Designing a nanobody against Copper resistance protein C

The target, Copper resistance protein C: MSYIKTAVALSVGLLFSGLAQAHPKLLSSTPAEGAEGAAPAKIELHFSENLMTKFSGAKLLMTEMPGMSAHSPMPMPAKVSGSDDPKTMVISPNAPLAAGTYQVQWRAVSSDTHPITGNVTFKVK

The starting nanobody, numbered sequentially along its chain: QVQLQESGGGLVQPGGSLRLSCAASGSVSKILGVGWYRQPPGKQREWVATIFTTGEIAYADSVKGRFAISRDNAKNTVYLQMNDLKPEDTAVYYCNAVGRRSPSWGQGTQVTVSS

Predicted complex (target, then binder):
């Protein structure tokens, strides 16, 4: 009886620690935030936690081009997928990206089901 | 290279319809798509709708359900069917190729929605 009660208390302590460590953070991306370069064939977002692919996702928006207002973003057709690394989200444009400024608006969900959102901005020359 | 010409604007009452045309000539096989843009009086130019060469279509939220973009490949022409027009749709409308590094804007076609 006393050993079962002690084991339950330890299990509760471990659950609290697990929940605090399960929130996904964006660690890096390719292209990196603020990068300028050639059109990427794919965009990779690298997170701190394994993602639940079914509940995670992203949108790719073109936010600037010469002669157009930055306040009217254009959604770009793209496929969002996982990879062999379960901490990586891949965004694959359906057609090559033209010169302009792009924003990836992402949503990441890990096993603790706490969604985190953010964005990455890059420029194609 | 590619030349784009807008037409079909006019004066229409609220609730009315217009169809805009964007006729393309020159190197049309090298563009990624055609976008429609508009510049309301005293405001910056804004994106309206795009049809990509892949056939994918996107609309700005303000026109979703009222405007329809389409393409006739035989005529190298993209259409913007505008239904249920509102005074806030009043603008000069432009078409342009998606993905040009140095886009040039034509004269556009004026759409005026007023009673």

All structures here are computed, so every effect on binding is a prediction rather than a measurement.

1. Is there any binding penalty from R101A, in the binder's CDR3? Result: none is predicted, and no bonus either. Arg101 only grazes the target's Pro66 and Ala99, and alanine makes no lasting contact, so the long side chain seems dispensable. The starting design remains the current lead.

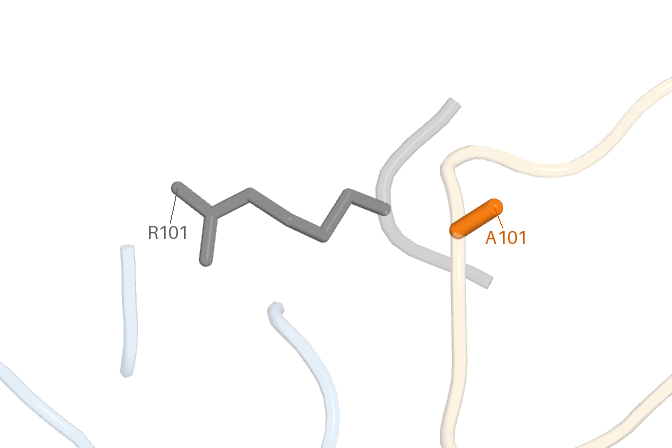
R101A, with the old binder overlaid on the new pose and no target residue near enough to draw; close-ups show old side chains gray, new ones orange and target residues blue. Throughout, dashed lines are the polar contacts of just the one model drawn; the description keeps to bonds found in a majority of the models.

2. Would L32S in CDR1, together with F52L in CDR2, leave binding unaffected? Result: yes, predicted binding is essentially unchanged, and neither is kept. The pose shifts. Leu32 brushes the target's Pro96 and Ala98, whereas serine meets Pro77; Leu52 holds the target's Pro77 but trades Met76 for Pro75. Gains elsewhere, including a hydrogen bond from binder Asp61 to target Ser72, may offset losses such as binder Thr50 leaving target Met74.

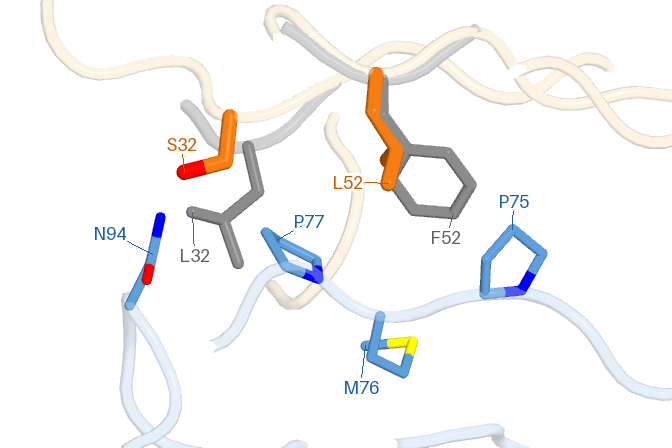
F52L and L32S with target Pro75, Met76, Pro77 and Asn94, the old binder overlaid on the new pose.

3. Is R101Q likely to hurt the interaction? Result: no, predicted binding stays about the same, and the current lead stands. Like alanine, glutamine gives up arginine's faint contacts, while binder Leu32 settles against target Pro96. The positive charge appears unnecessary here.

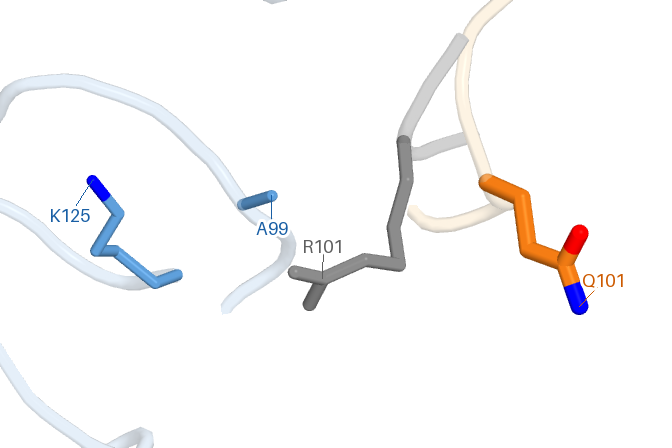
R101Q with target Ala99 and Lys125.

4. In what direction, if any, would E56D and A58V in CDR2 move binding? Result: sharply upward in the prediction, making this variant the current lead. Aspartate keeps glutamate's contact with target Pro77 and its hydrogen bond to Asn94, though it no longer packs against Asn94. Valine, like alanine, lies against target Pro75. A shorter acid may hold the bond with less flexibility, and valine offers more nonpolar surface, but neither can be credited alone.

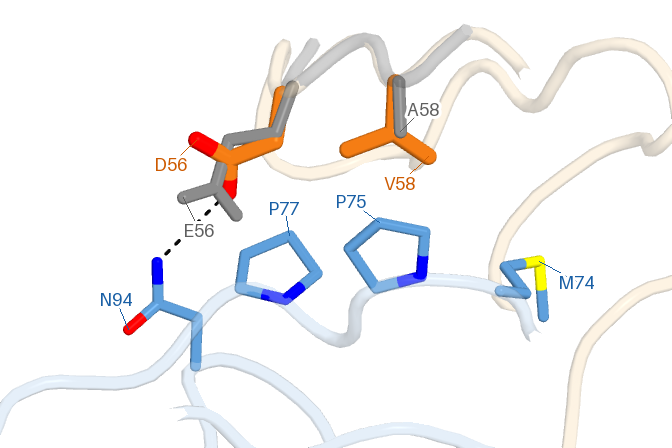
E56D and A58V with target Met74, Pro75, Pro77 and Asn94.

5. Does T53R, in CDR2, give better affinity than the current lead has? Result: yes, predicted affinity is better, and the mutation is carried forward. Neither threonine nor arginine touches the target consistently, so the effect may be indirect. Binder Arg100 gains a backbone-to-backbone hydrogen bond with target Ala99, and binder Pro103 packs against target Met65, while binder Trp47 leaves target Pro73.

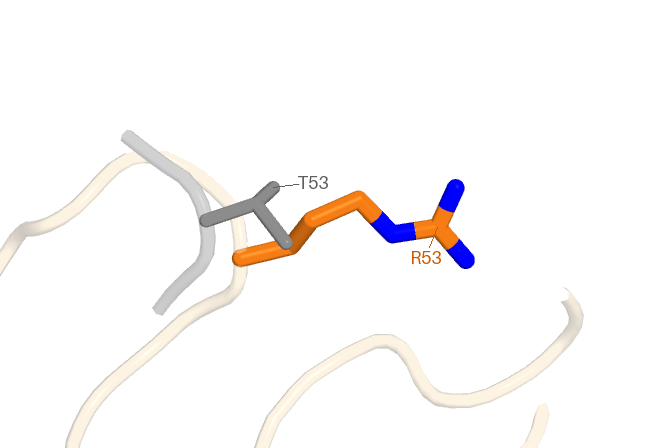
T53R, with no target residue near enough to draw.

6. Does L32I carry any binding penalty? Result: neither penalty nor bonus is predicted, and leucine stays. The light touch on the target's Pro96 and Ala98 becomes an equally light one on Ala95 and Pro96. Either hydrophobic shape seems to suit this edge of the interface.

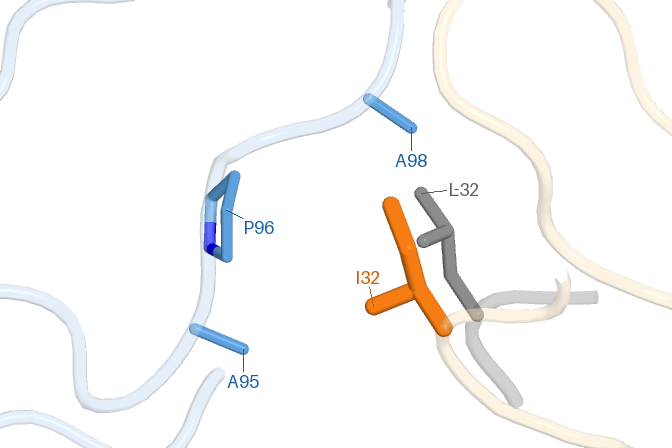
L32I with target Ala95, Pro96 and Ala98.

7. Is it true that F52T, with P103H in CDR3, would leave binding unaffected? Result: no, predicted binding drops steeply, and both are discarded. Phe52 lies across the target's Met74, Met76 and Pro77, none of which the smaller threonine holds. His103 keeps proline's packing against target Met65 and Pro66 and adds a hydrogen bond to the Pro66 backbone. Losing the ring is the likelier cause, though the pair cannot prove it.

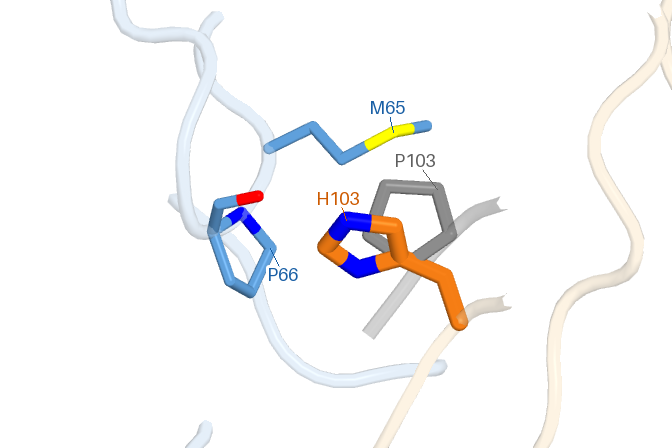
P103H with target Met65 and Pro66.

8. Should we expect F52Y to hurt the interaction? Result: yes, badly, according to the prediction, so phenylalanine stays. Tyrosine still covers the target's Met76 and Pro77 but loses Met74. Its only addition is a hydroxyl, which may be too polar or too bulky for this methionine and proline surface.

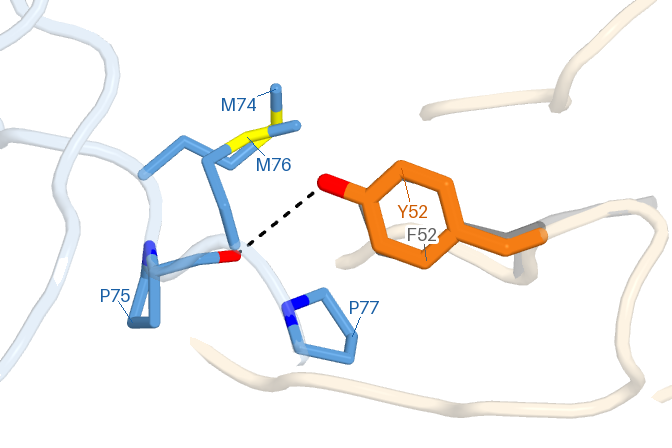
F52Y with target Met74, Pro75, Met76 and Pro77.

9. Which way, if at all, would R100L in CDR3 move binding? Result: downward in the prediction, so it is dropped. The backbone hydrogen bond to target Ala99 disappears, and binder Pro103 leaves target Met65, although binder Trp105 gains a bond to the target's Gly67 backbone. Leucine has the same backbone atoms as arginine, so the side chain probably influences how the loop sits.

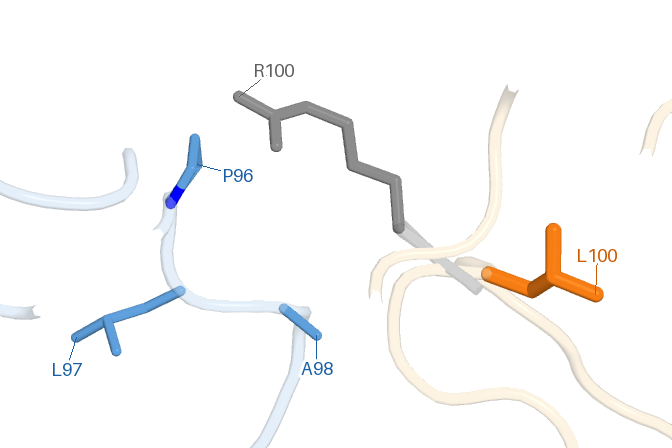
R100L with target Pro96, Leu97 and Ala98.

10. Do T50K and F52D, both in CDR2, improve on the current lead's affinity? Result: no, predicted affinity is far poorer, and neither is kept. The variant cannot be placed reliably on the target, so its contacts are unknown. Thr50 and Phe52 both rest against target Met74 in the current lead, and burying charges on that nonpolar patch is presumably costly.

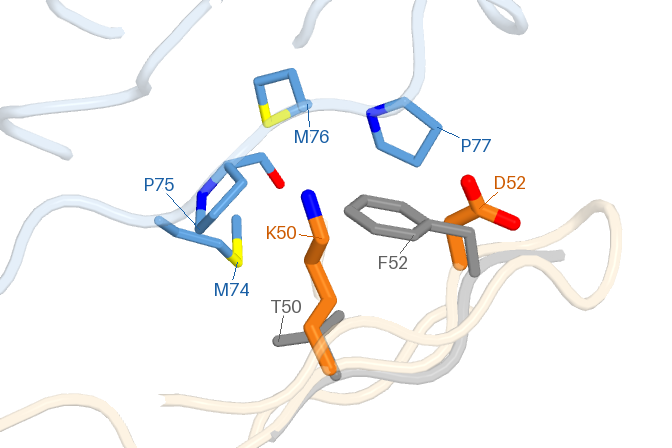
F52D and T50K with target Met74, Pro75, Met76 and Pro77, the variant overlaid on the earlier pose.

11. Any binding penalty from R100K? Result: none is predicted, nor any bonus, and arginine stays. Lysine preserves the backbone hydrogen bond to target Ala99 that leucine loses. A long, positively charged side chain may help keep the backbone in position.

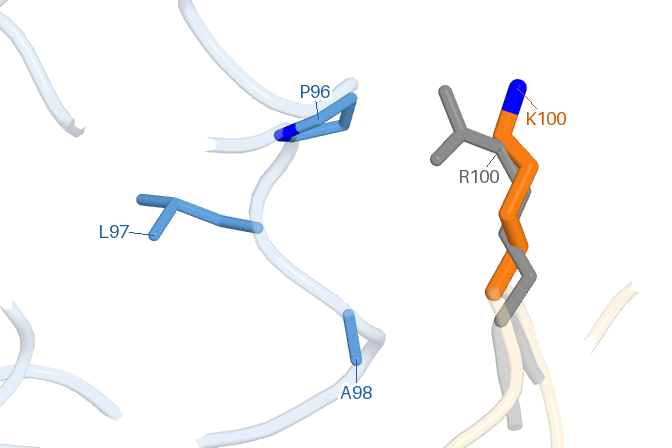
R100K with target Pro96, Leu97 and Ala98.

12. Would P103A leave binding unaffected? Result: yes, essentially so in the prediction, and proline stays. Alanine only skims the target's Met65 and Pro66, where proline fits closely. The binder's Asn96 and Val98 now pack against target Met65, perhaps making up the difference.

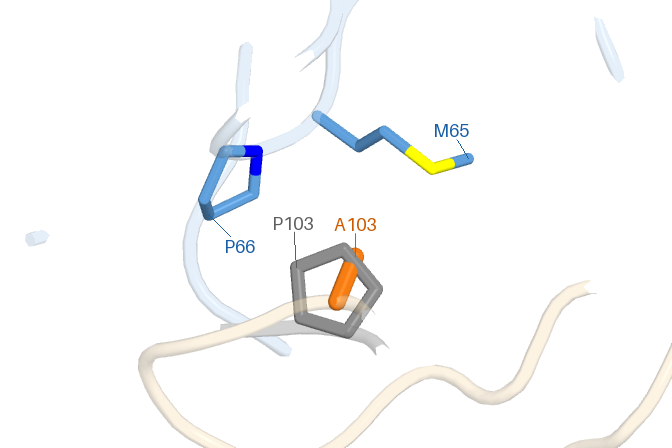
P103A with target Met65 and Pro66.

13. Are D56S and P103Q together likely to hurt the interaction? Result: yes, predicted binding weakens, and both are set aside. Ser56 keeps target Pro77 but loses the hydrogen bond to Asn94. Gln103 exchanges packing against target Met65 and Pro66 for a bond to the Pro66 backbone. Binder Trp47 also loses its backbone bond to target Ser72. Either mutation could be responsible.

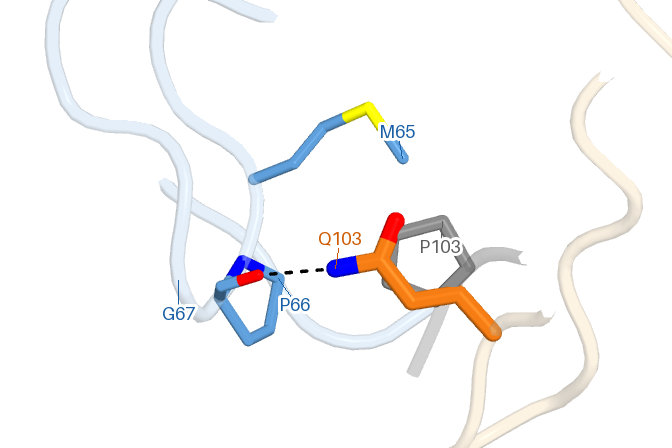
P103Q with target Met65, Pro66 and Gly67.

14. In what direction, if any, would D56Q move binding? Result: far downward in the prediction, so aspartate stays. Glutamine still touches target Pro77 and bonds to Asn94, so its own contacts do not explain the fall. Elsewhere some packing is gained, but the backbone bonds from binder Trp47 to target Ser72 and binder Arg100 to target Ala99 vanish. The longer, neutral side chain may change how the binder sits.

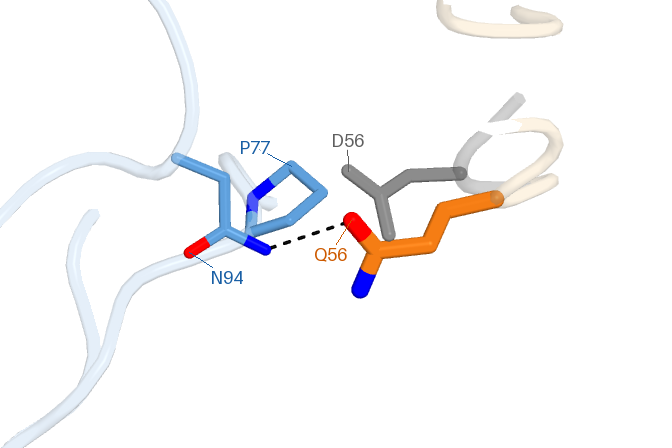
D56Q with target Pro77 and Asn94.

15. Does F52V give better affinity than the current lead has? Result: no, predicted affinity is much poorer, and it is discarded. Valine reaches the target's Pro77 and Ala95 but abandons Met74 and Met76. The backbone bonds to target Ser72 and Ala99 also go, despite new packing by binder Leu32 and Thr54. Being hydrophobic is apparently not enough without the reach to cover this patch.

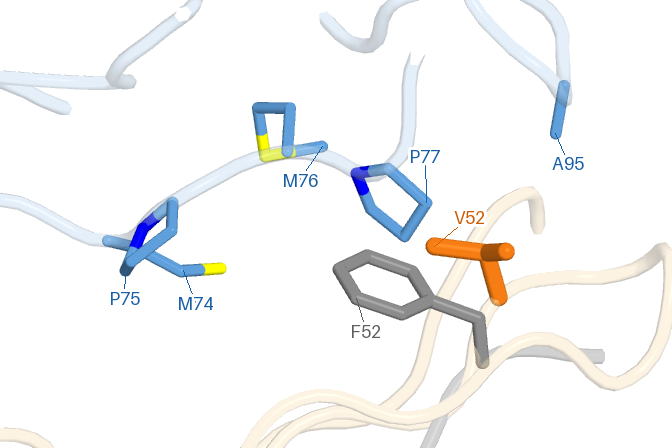
F52V with target Met74, Pro75, Met76, Pro77 and Ala95.

16. Is there any binding penalty from L32Q? Result: yes, a penalty is predicted, so leucine stays. Glutamine grazes the target's Ala95 and Pro96, much as isoleucine does. However, binder Arg100 loses its bond to target Ala99, which may outweigh new packing between binder Val58 and target Pro75.

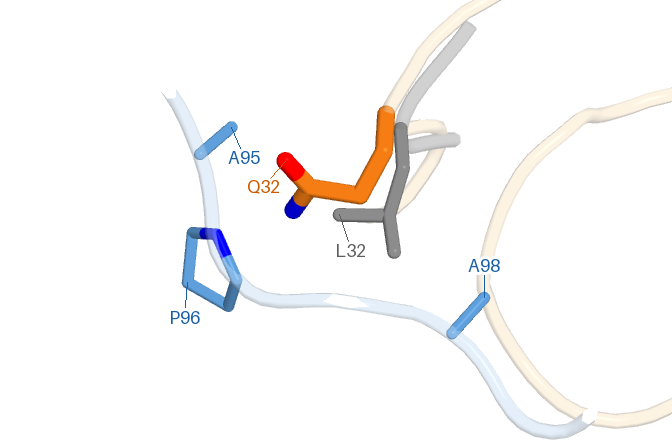
L32Q with target Ala95, Pro96 and Ala98.

17. Is it true that G99L, in CDR3, would leave binding unaffected? Result: no, predicted binding rises, and this variant becomes the current lead. Glycine and leucine each just brush target Ala98, so contacts do not explain the gain. Replacing a flexible glycine might steady the loop beside binder Arg100.

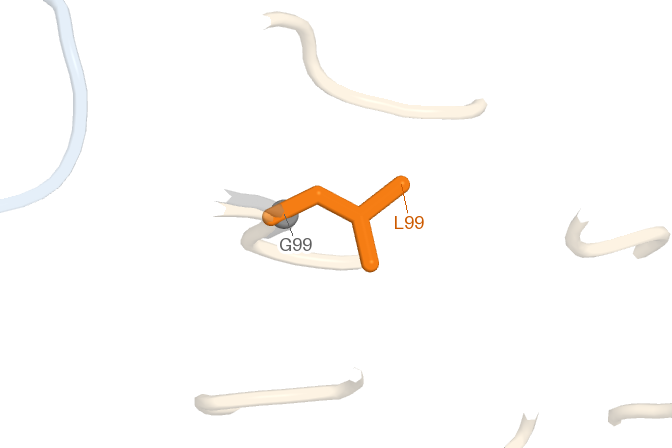
G99L, with no target residue near enough to draw.

18. Should we expect D56I to hurt the interaction? Result: yes, predicted binding falls, and aspartate stays. Isoleucine still rests against target Pro77, but its hydrocarbon side chain cannot hydrogen-bond to Asn94, which probably accounts for the loss.

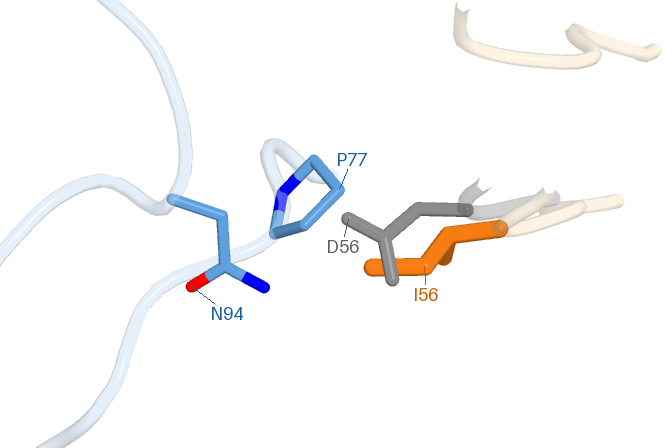
D56I with target Pro77 and Asn94.

19. Which way, if at all, would V58R move binding? Result: predicted binding stays put, and valine is retained. In the current lead, valine only lightly touches the target's Met74, Pro75 and Pro77. Arginine packs against those prolines, plausibly with its hydrocarbon stem, without a net benefit.

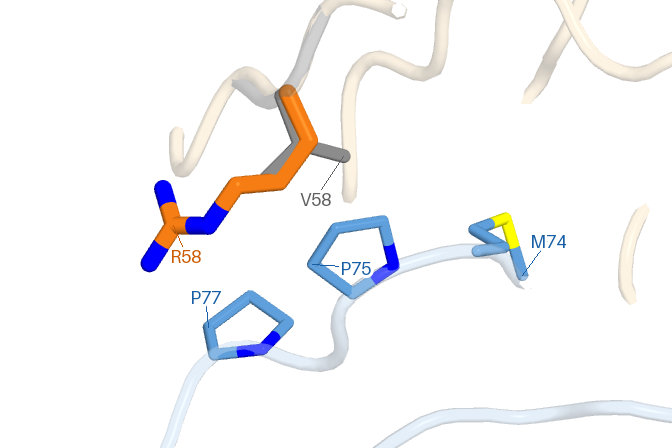
V58R with target Met74, Pro75 and Pro77.

The best design overall carries T53R, E56D, A58V and G99L, and is predicted to bind far better than the start, with a confidently modelled interface: QVQLQESGGGLVQPGGSLRLSCAASGSVSKILGVGWYRQPPGKQREWVATIFRTGDIVYADSVKGRFAISRDNAKNTVYLQMNDLKPEDTAVYYCNAVLRRSPSWGQGTQVTVSS

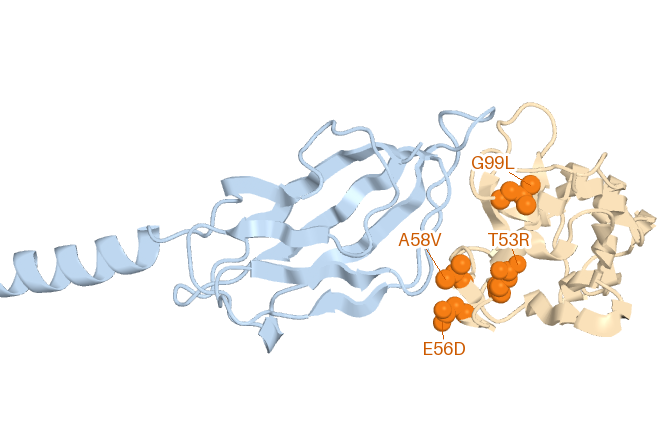
The final complex, with the target pale blue, the binder pale orange and side chains that differ from the start as orange spheres.

What does this target want from a binder? The predictions favor nonpolar cover for its methionine- and proline-rich loops. The binder's Phe52 spans target Met74, Met76 and Pro77, supported by binder Thr50 and Trp47. The binder's framework residues Tyr37, Arg45 and Trp105 meet target Met68, while binder Pro103 covers target Met65 and Pro66 and can give way to alanine.

For polar contacts, the predictions favor a short acid, Asp56, facing target Asn94, along with backbone bonds from binder Trp47 to target Ser72 and from a basic residue at binder position 100 to target Ala99. They also favor the binder's Arg53 and Leu99, for reasons that appear indirect. Binder positions 58 and 101 tolerate the changes tried, and position 32 accepts leucine or isoleucine.

The predictions argue against tyrosine or valine at binder position 52, glutamine or isoleucine at 56, leucine at 100 and glutamine at 32. Charges at 50 and 52 together also fare badly. Leucine at 52 is tolerated, but is seen only alongside L32S in the starting design, with a shifted pose, so phenylalanine remains the best-supported choice.